Designing a nanobody against a Spo0A C-terminal domain-containing protein

The target is a sporulation initiation factor Spo0A C-terminal domain-containing protein from Bacillota.

Target sequence: MQTMELNRTDDPGLMEYVTEFMLDMGVPAHLKGYHYLRTAILMAGKDMEVVGSVTKLLYPEIAKLFKTTEQKVERAIRNAIEVSWVRGNADTFEDLFGYSFLTGNTRPTNSEYIAQIADRIRLEMA

Starting nanobody, numbered sequentially along the chain: QVQLQESGGGLVQPGGSLRLSCAASGFTISLYTMGWFRQAPGKEREFVAASGRSGGGPNYADSVKGRFTISTDNAKNTVYLQMNSLNSGDTAVYYCAAIYKLLPRVEKESLYKYWGQGTQVTVSS

All structures and binding outcomes below were computed, and none was measured.

1. The predicted effect of L31Y on binding was favorable. In the binder's CDR1, Leu31 had rested against target Tyr17 and formed a backbone hydrogen bond with it. Tyrosine kept that bond, spread its contacts to target Gly13 and Met125, and bonded to the backbone of target Leu14. The larger ring probably covered more of this helical surface. The variant became the template, the best design so far, on which further swaps were made.

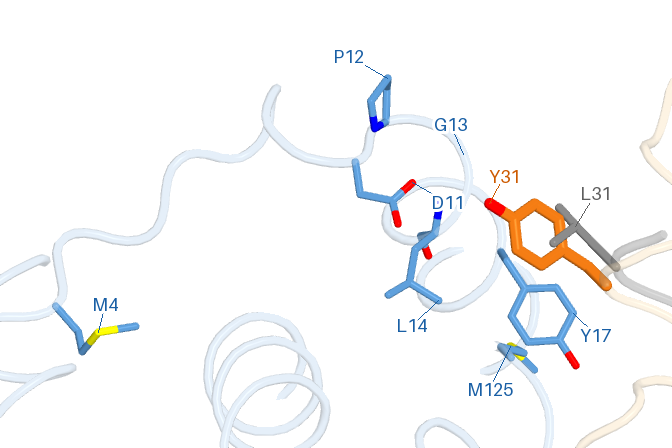
L31Y near target Gly13, Leu14, Tyr17 and Met125, with the old side chain gray, the new one orange and target residues blue. The close-ups each come from a single predicted structure, whose polar contacts are dashed; the discussion ignores those that don't recur across predictions.

2. The K101R change hurt predicted binding and was dropped. In CDR3, arginine kept lysine's contacts with target Tyr17 and Glu124 and added a hydrogen bond to the Glu124 backbone. Binder Leu102 lost contact with target Met125, but these small shifts did not clearly explain the decline.

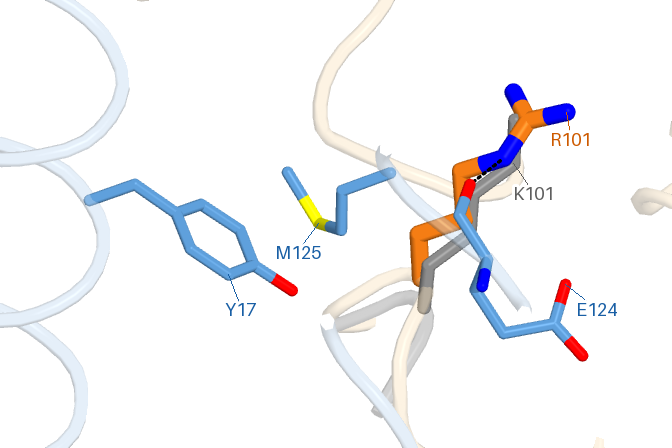
K101R beside target Tyr17, Glu124 and Met125.

3. Y32M+L103N+R105K left the modelled hold on the target far looser than the template's, and no reliable bound arrangement emerged. Binder Tyr32 had contacted target Tyr17 and Glu20, Leu103 had lain against target Phe21, Thr92 and Asp95, and Arg105 had met Asp95. Polar asparagine beside Phe21 was a plausible liability, though the three swaps could not be separated.

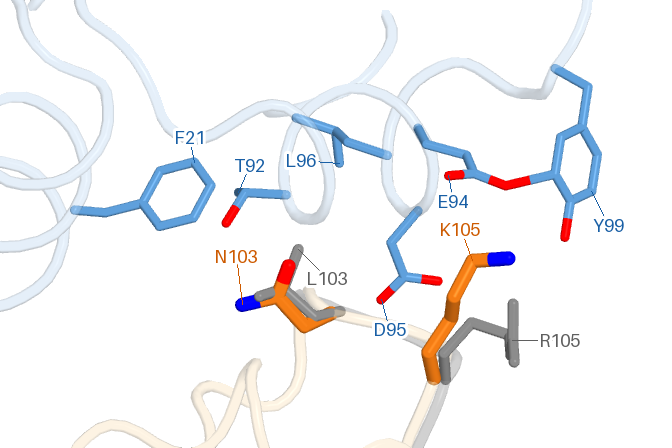
L103N and R105K, overlaid on the template's pose, near target Phe21, Thr92, Asp95 and Leu96.

4. R105N was predicted to be affinity-neutral and was not kept. This CDR3 position stopped packing against target Asp95 but retained its backbone hydrogen bond to that residue, an interaction that did not require arginine's side chain.

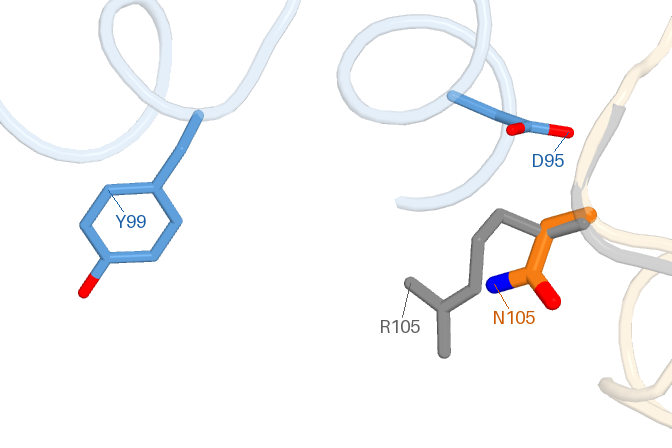
R105N near target Asp95 and Tyr99.

5. L102T diminished predicted binding. Leucine in CDR3 had touched target Tyr17, Phe21, Arg120, Ile121 and Met125. Threonine kept the backbone bonds to Tyr17 and Arg120 and added a hydrogen bond to Tyr17, but no longer reached Phe21, Ile121 or Met125. One polar contact apparently could not repay the lost hydrophobic packing, and leucine stayed.

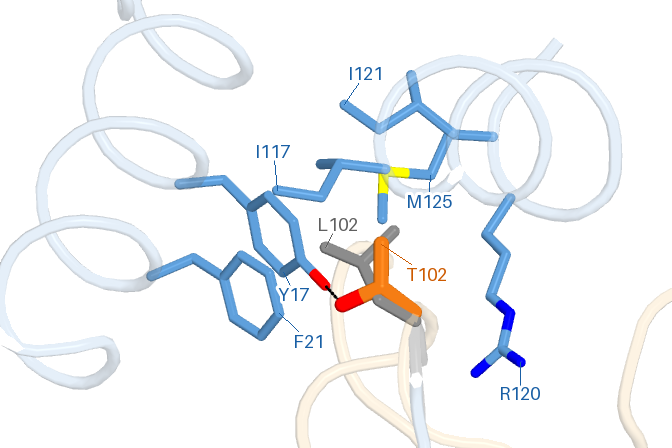
L102T among target Tyr17, Phe21, Arg120, Ile121 and Met125.

6. With Y31D in place, the modelled target was engaged far worse than by the template, and the binder found no dependable position. The swap removed the ring that had covered target Gly13, Tyr17 and Met125. A short, charged side chain probably suited this largely nonpolar patch poorly.

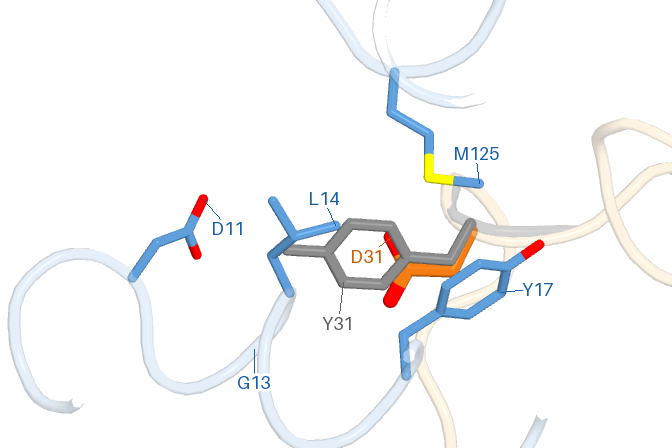
Y31D, overlaid on the template's pose, near target Gly13, Leu14, Tyr17 and Met125.

7. The computed effect of T28S+K101R+P104T on binding was favorable. Binder position 28 made no lasting target contact before or after. Arg101 gained a salt bridge to target Glu124, a bond to its backbone and contact with target Met125. Pro104 had only rested on target Asp95, whereas threonine bonded to it through both backbone and side chain. Proline lacks a backbone NH, so this gain made chemical sense. Since K101R alone had been unfavorable, P104T was a plausible contributor, but it was never isolated. All three swaps entered the template.

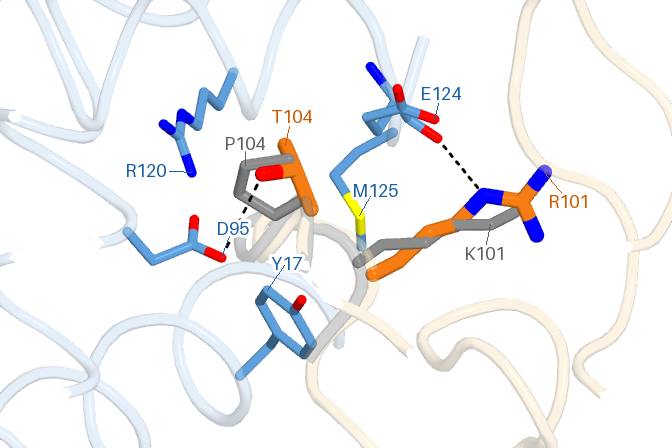
K101R and P104T near target Asp95, Glu124 and Met125.

8. The Y100R+L111F+K113R change severely hurt predicted binding, leaving no credible complex. All three swaps lay in CDR3. Tyr100 had contacted target Tyr17, Glu20, Phe21 and Asp24, Leu111 had touched target Asp91 and Thr92, and Lys113 had paired with Asp24. Losing the well-connected tyrosine was a likely cause, although this variant alone could not show it.

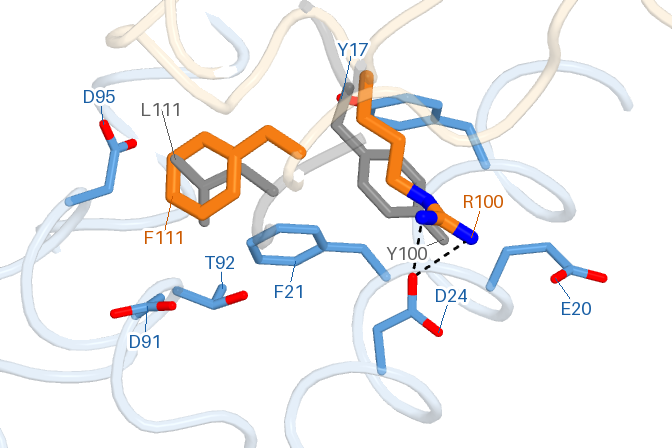
Y100R and L111F near target Tyr17, Glu20, Phe21, Asp24, Asp91 and Thr92.

9. R105N, tried again on the updated template, tightened the predicted hold and was carried forward. Asparagine kept the backbone bond to target Asp95 but gave up arginine's packing and its salt bridge to target Glu94. Elsewhere, binder Tyr100 gained contact with target Glu20, and binder Leu102 lost packing on target Arg120. These contacts did not explain the gain. The same swap had been neutral in variant 4, so its value seemed to depend on the surrounding sequence.

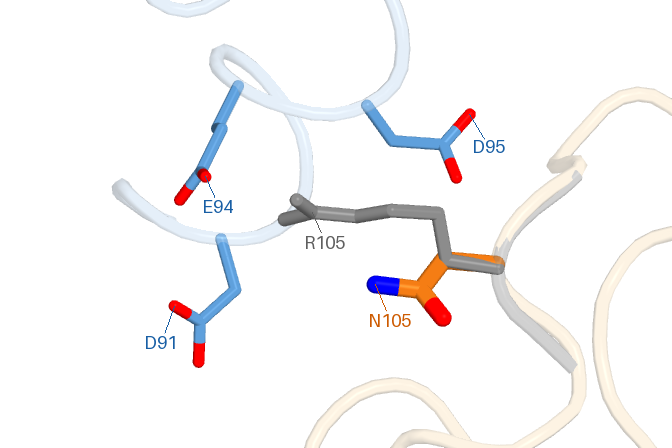
R105N near target Asp91, Glu94 and Asp95.

10. L103T was computed to be strongly affinity-reducing. Leucine had nestled against target Phe21, Thr92, Asp95 and Leu96, while threonine only grazed target Asp95 and Arg120. The shorter, more polar side chain probably left the hydrophobic site at Phe21 and Leu96 unfilled. A few new contacts elsewhere did not compensate.

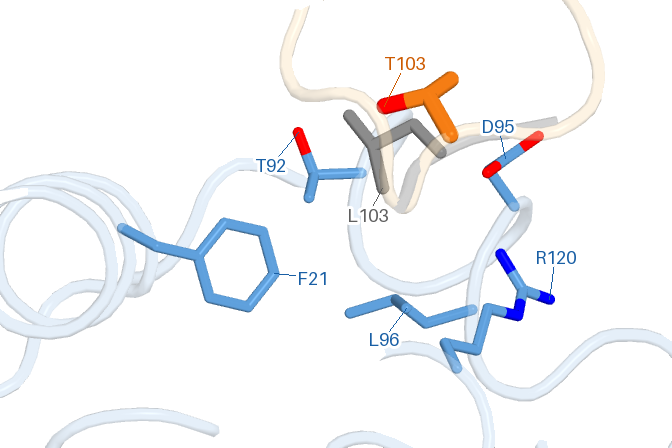
L103T among target Phe21, Thr92, Asp95, Leu96 and Arg120.

11. Predicted binding was essentially unaffected by R53K. In CDR2, arginine had packed against target Glu124 and formed a salt bridge with it, whereas lysine scarcely reached it. That pairing therefore seemed dispensable, though the template kept Arg53.

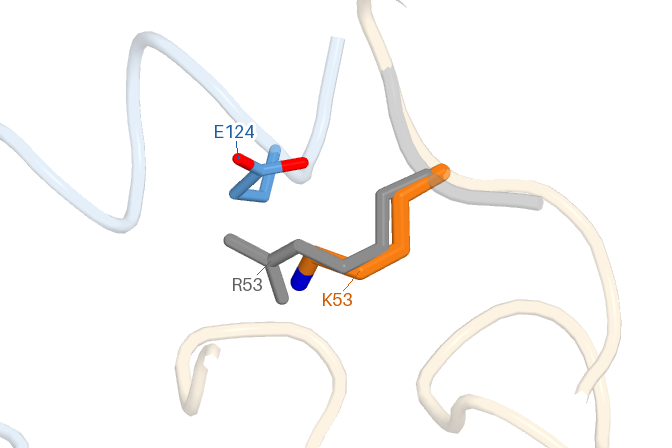
R53K beside target Glu124.

12. With Y100R alone, the modelled target was engaged far worse than by the template. Arginine formed salt bridges with target Glu20 and Asp24 and still touched Phe21, but lost tyrosine's packing on Tyr17 and Asp24 and its bond to the Glu20 backbone. Binder Tyr31 and Arg53 also lost contacts. Complementary charge apparently could not replace the fit of the ring, and this swap could by itself have accounted for the decline in variant 8.

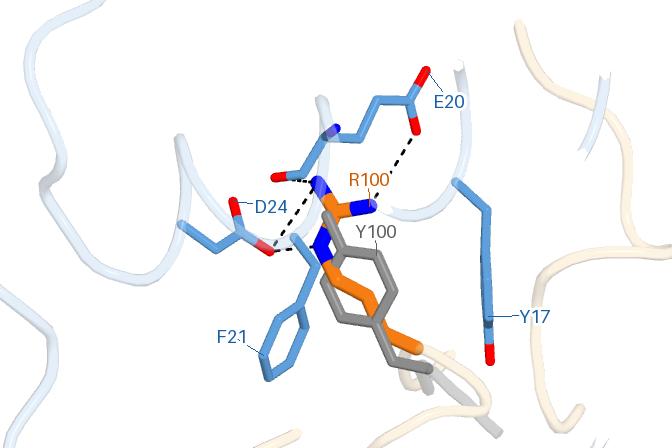
Y100R beside target Tyr17, Glu20, Phe21 and Asp24.

13. The predicted effect of R53N on binding was neutral, and the template was unchanged. The salt bridge to target Glu124 disappeared again, while neighboring binder Ser54 gained a hydrogen bond to that residue. Position 53 thus appeared not to need a positive charge.

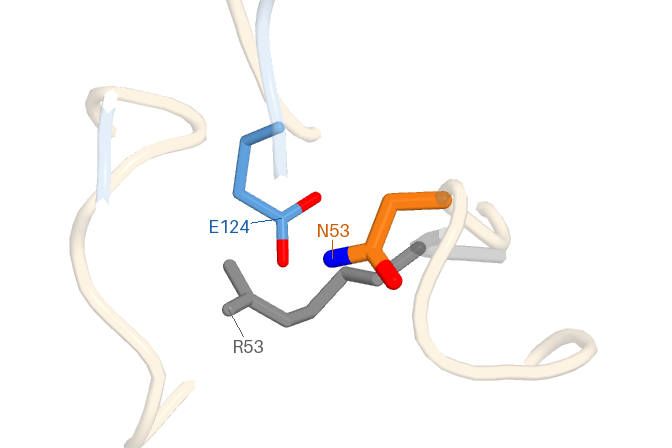
R53N beside target Glu124.

14. The Y31W+R101N+L102D change greatly hurt computed binding, and no trustworthy docking remained. All three original residues had formed backbone bonds to target Tyr17. Arg101 had also paired with target Glu124, and Leu102 had packed on target Phe21. Aspartate in leucine's nonpolar site was a likely problem, in keeping with variant 5, but the individual effects remained unknown.

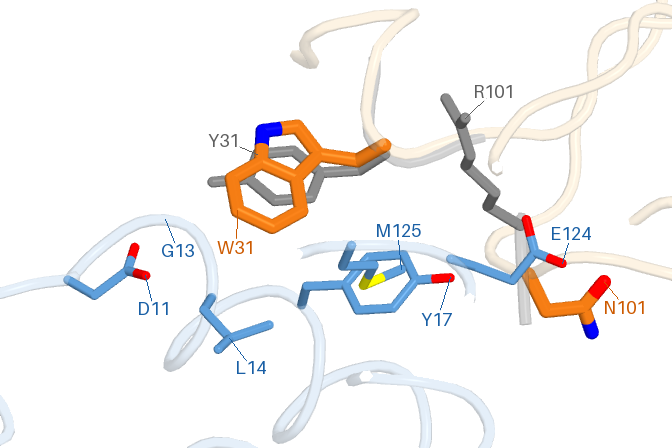
Y31W and R101N, overlaid on the template's pose, near target Gly13, Tyr17, Glu124 and Met125.

15. L103A left the predicted hold far looser, with no convincing bound structure. Alanine was nonpolar but presumably too small to span target Phe21, Thr92, Asp95 and Leu96 as leucine had. Together with variant 10, this suggested that the site needed hydrophobic bulk.

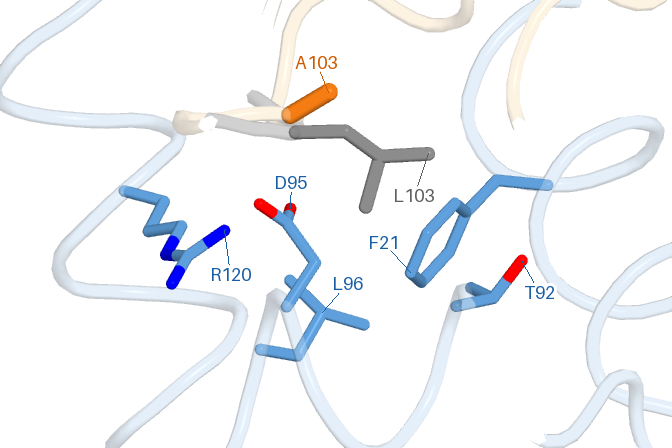
L103A, with target Phe21, Thr92, Asp95, Leu96 and Arg120.

16. L111F was affinity-neutral in the prediction and was not adopted. Phenylalanine touched target Asp91, Thr92 and Asp95, just as leucine had. Binder Leu102 gained some packing, while binder Arg101, Leu103 and Ser110 each lost a contact. The site seemed to accept a larger side chain without rewarding it.

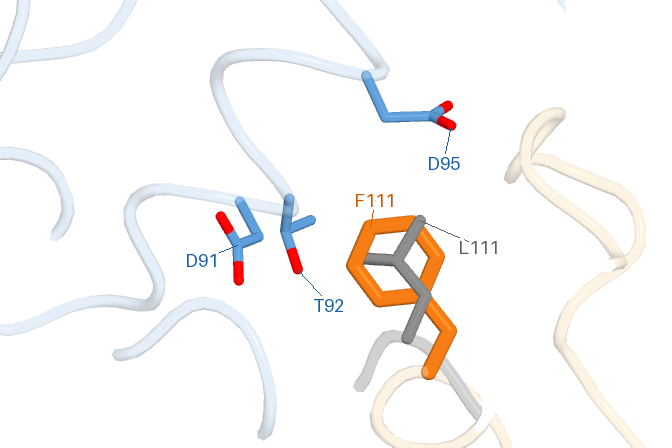
L111F against target Asp91, Thr92 and Asp95.

17. Modelled binding was about the same with N105E, so asparagine stayed. Glutamate brought a negative charge close to target Asp95 but preserved the backbone bond to it. Any repulsion was apparently small or offset by minor gains at binder Tyr31 and Leu102.

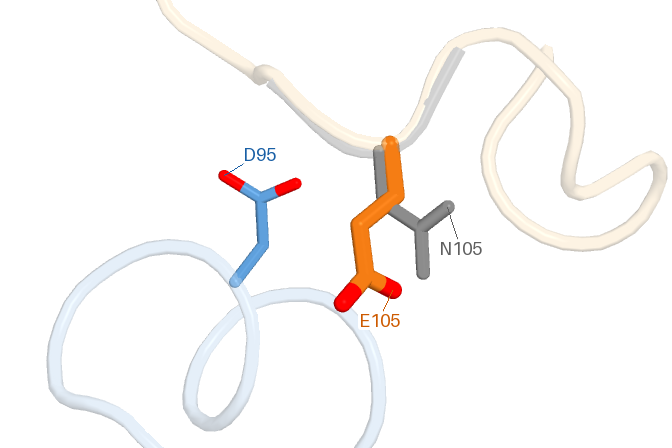
N105E beside target Asp95.

18. With N105Q in place, the target was predicted to be engaged about as well as by the template, which was retained. Glutamine kept the backbone bond to target Asp95 and added packing against it. Binder Tyr31 and Tyr32 also gained contacts, without a net benefit.

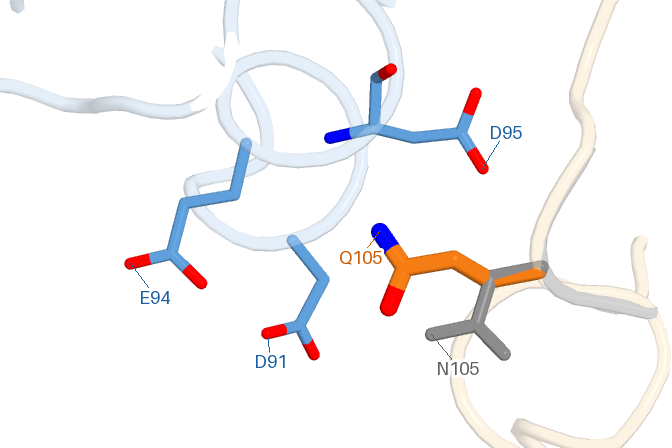
N105Q near target Asp91, Glu94 and Asp95.

The best design was variant 9, carrying T28S+L31Y+K101R+P104T+R105N. It was predicted to bind far better than the starting nanobody, with a confidently modelled interface.

Final sequence: QVQLQESGGGLVQPGGSLRLSCAASGFSISYYTMGWFRQAPGKEREFVAASGRSGGGPNYADSVKGRFTISTDNAKNTVYLQMNSLNSGDTAVYYCAAIYRLLTNVEKESLYKYWGQGTQVTVSS

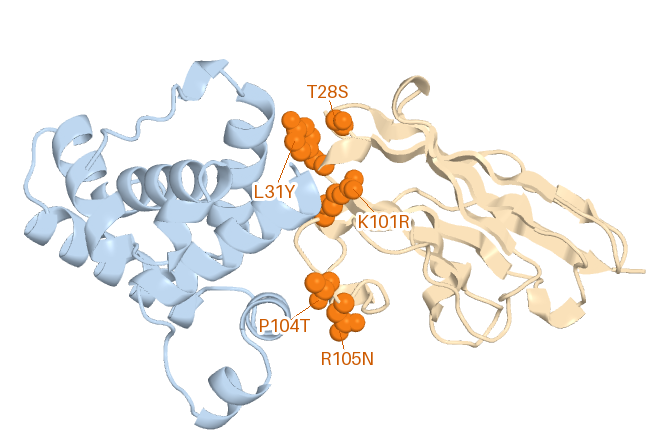
The final complex, with the target pale blue, the binder pale orange and side chains that differ from the start shown as orange spheres.

The predictions favored a binder that covered the target's nonpolar helical patches with aromatic and leucine side chains. Binder Tyr31 lay over target Gly13, Tyr17 and Met125, and binder Tyr100 spanned target Tyr17, Glu20, Phe21 and Asp24. Binder Leu102 packed on target Tyr17 and Phe21, and binder Leu103 on target Phe21 and Leu96.

Around this core, the favored design offered hydrogen bonds to target Asp95 from Thr104 and the backbone of position 105, and a salt bridge to target Glu124 from Arg101, although arginine there appeared only in a successful combination and was unfavorable alone. Position 53 tolerated lysine or asparagine, position 111 phenylalanine, and position 105 glutamate or glutamine. The predictions argued against small or polar replacements for Leu102 and Leu103, against aspartate at 31, and against trading the ring of Tyr100 for a positive charge, even beside acidic target residues.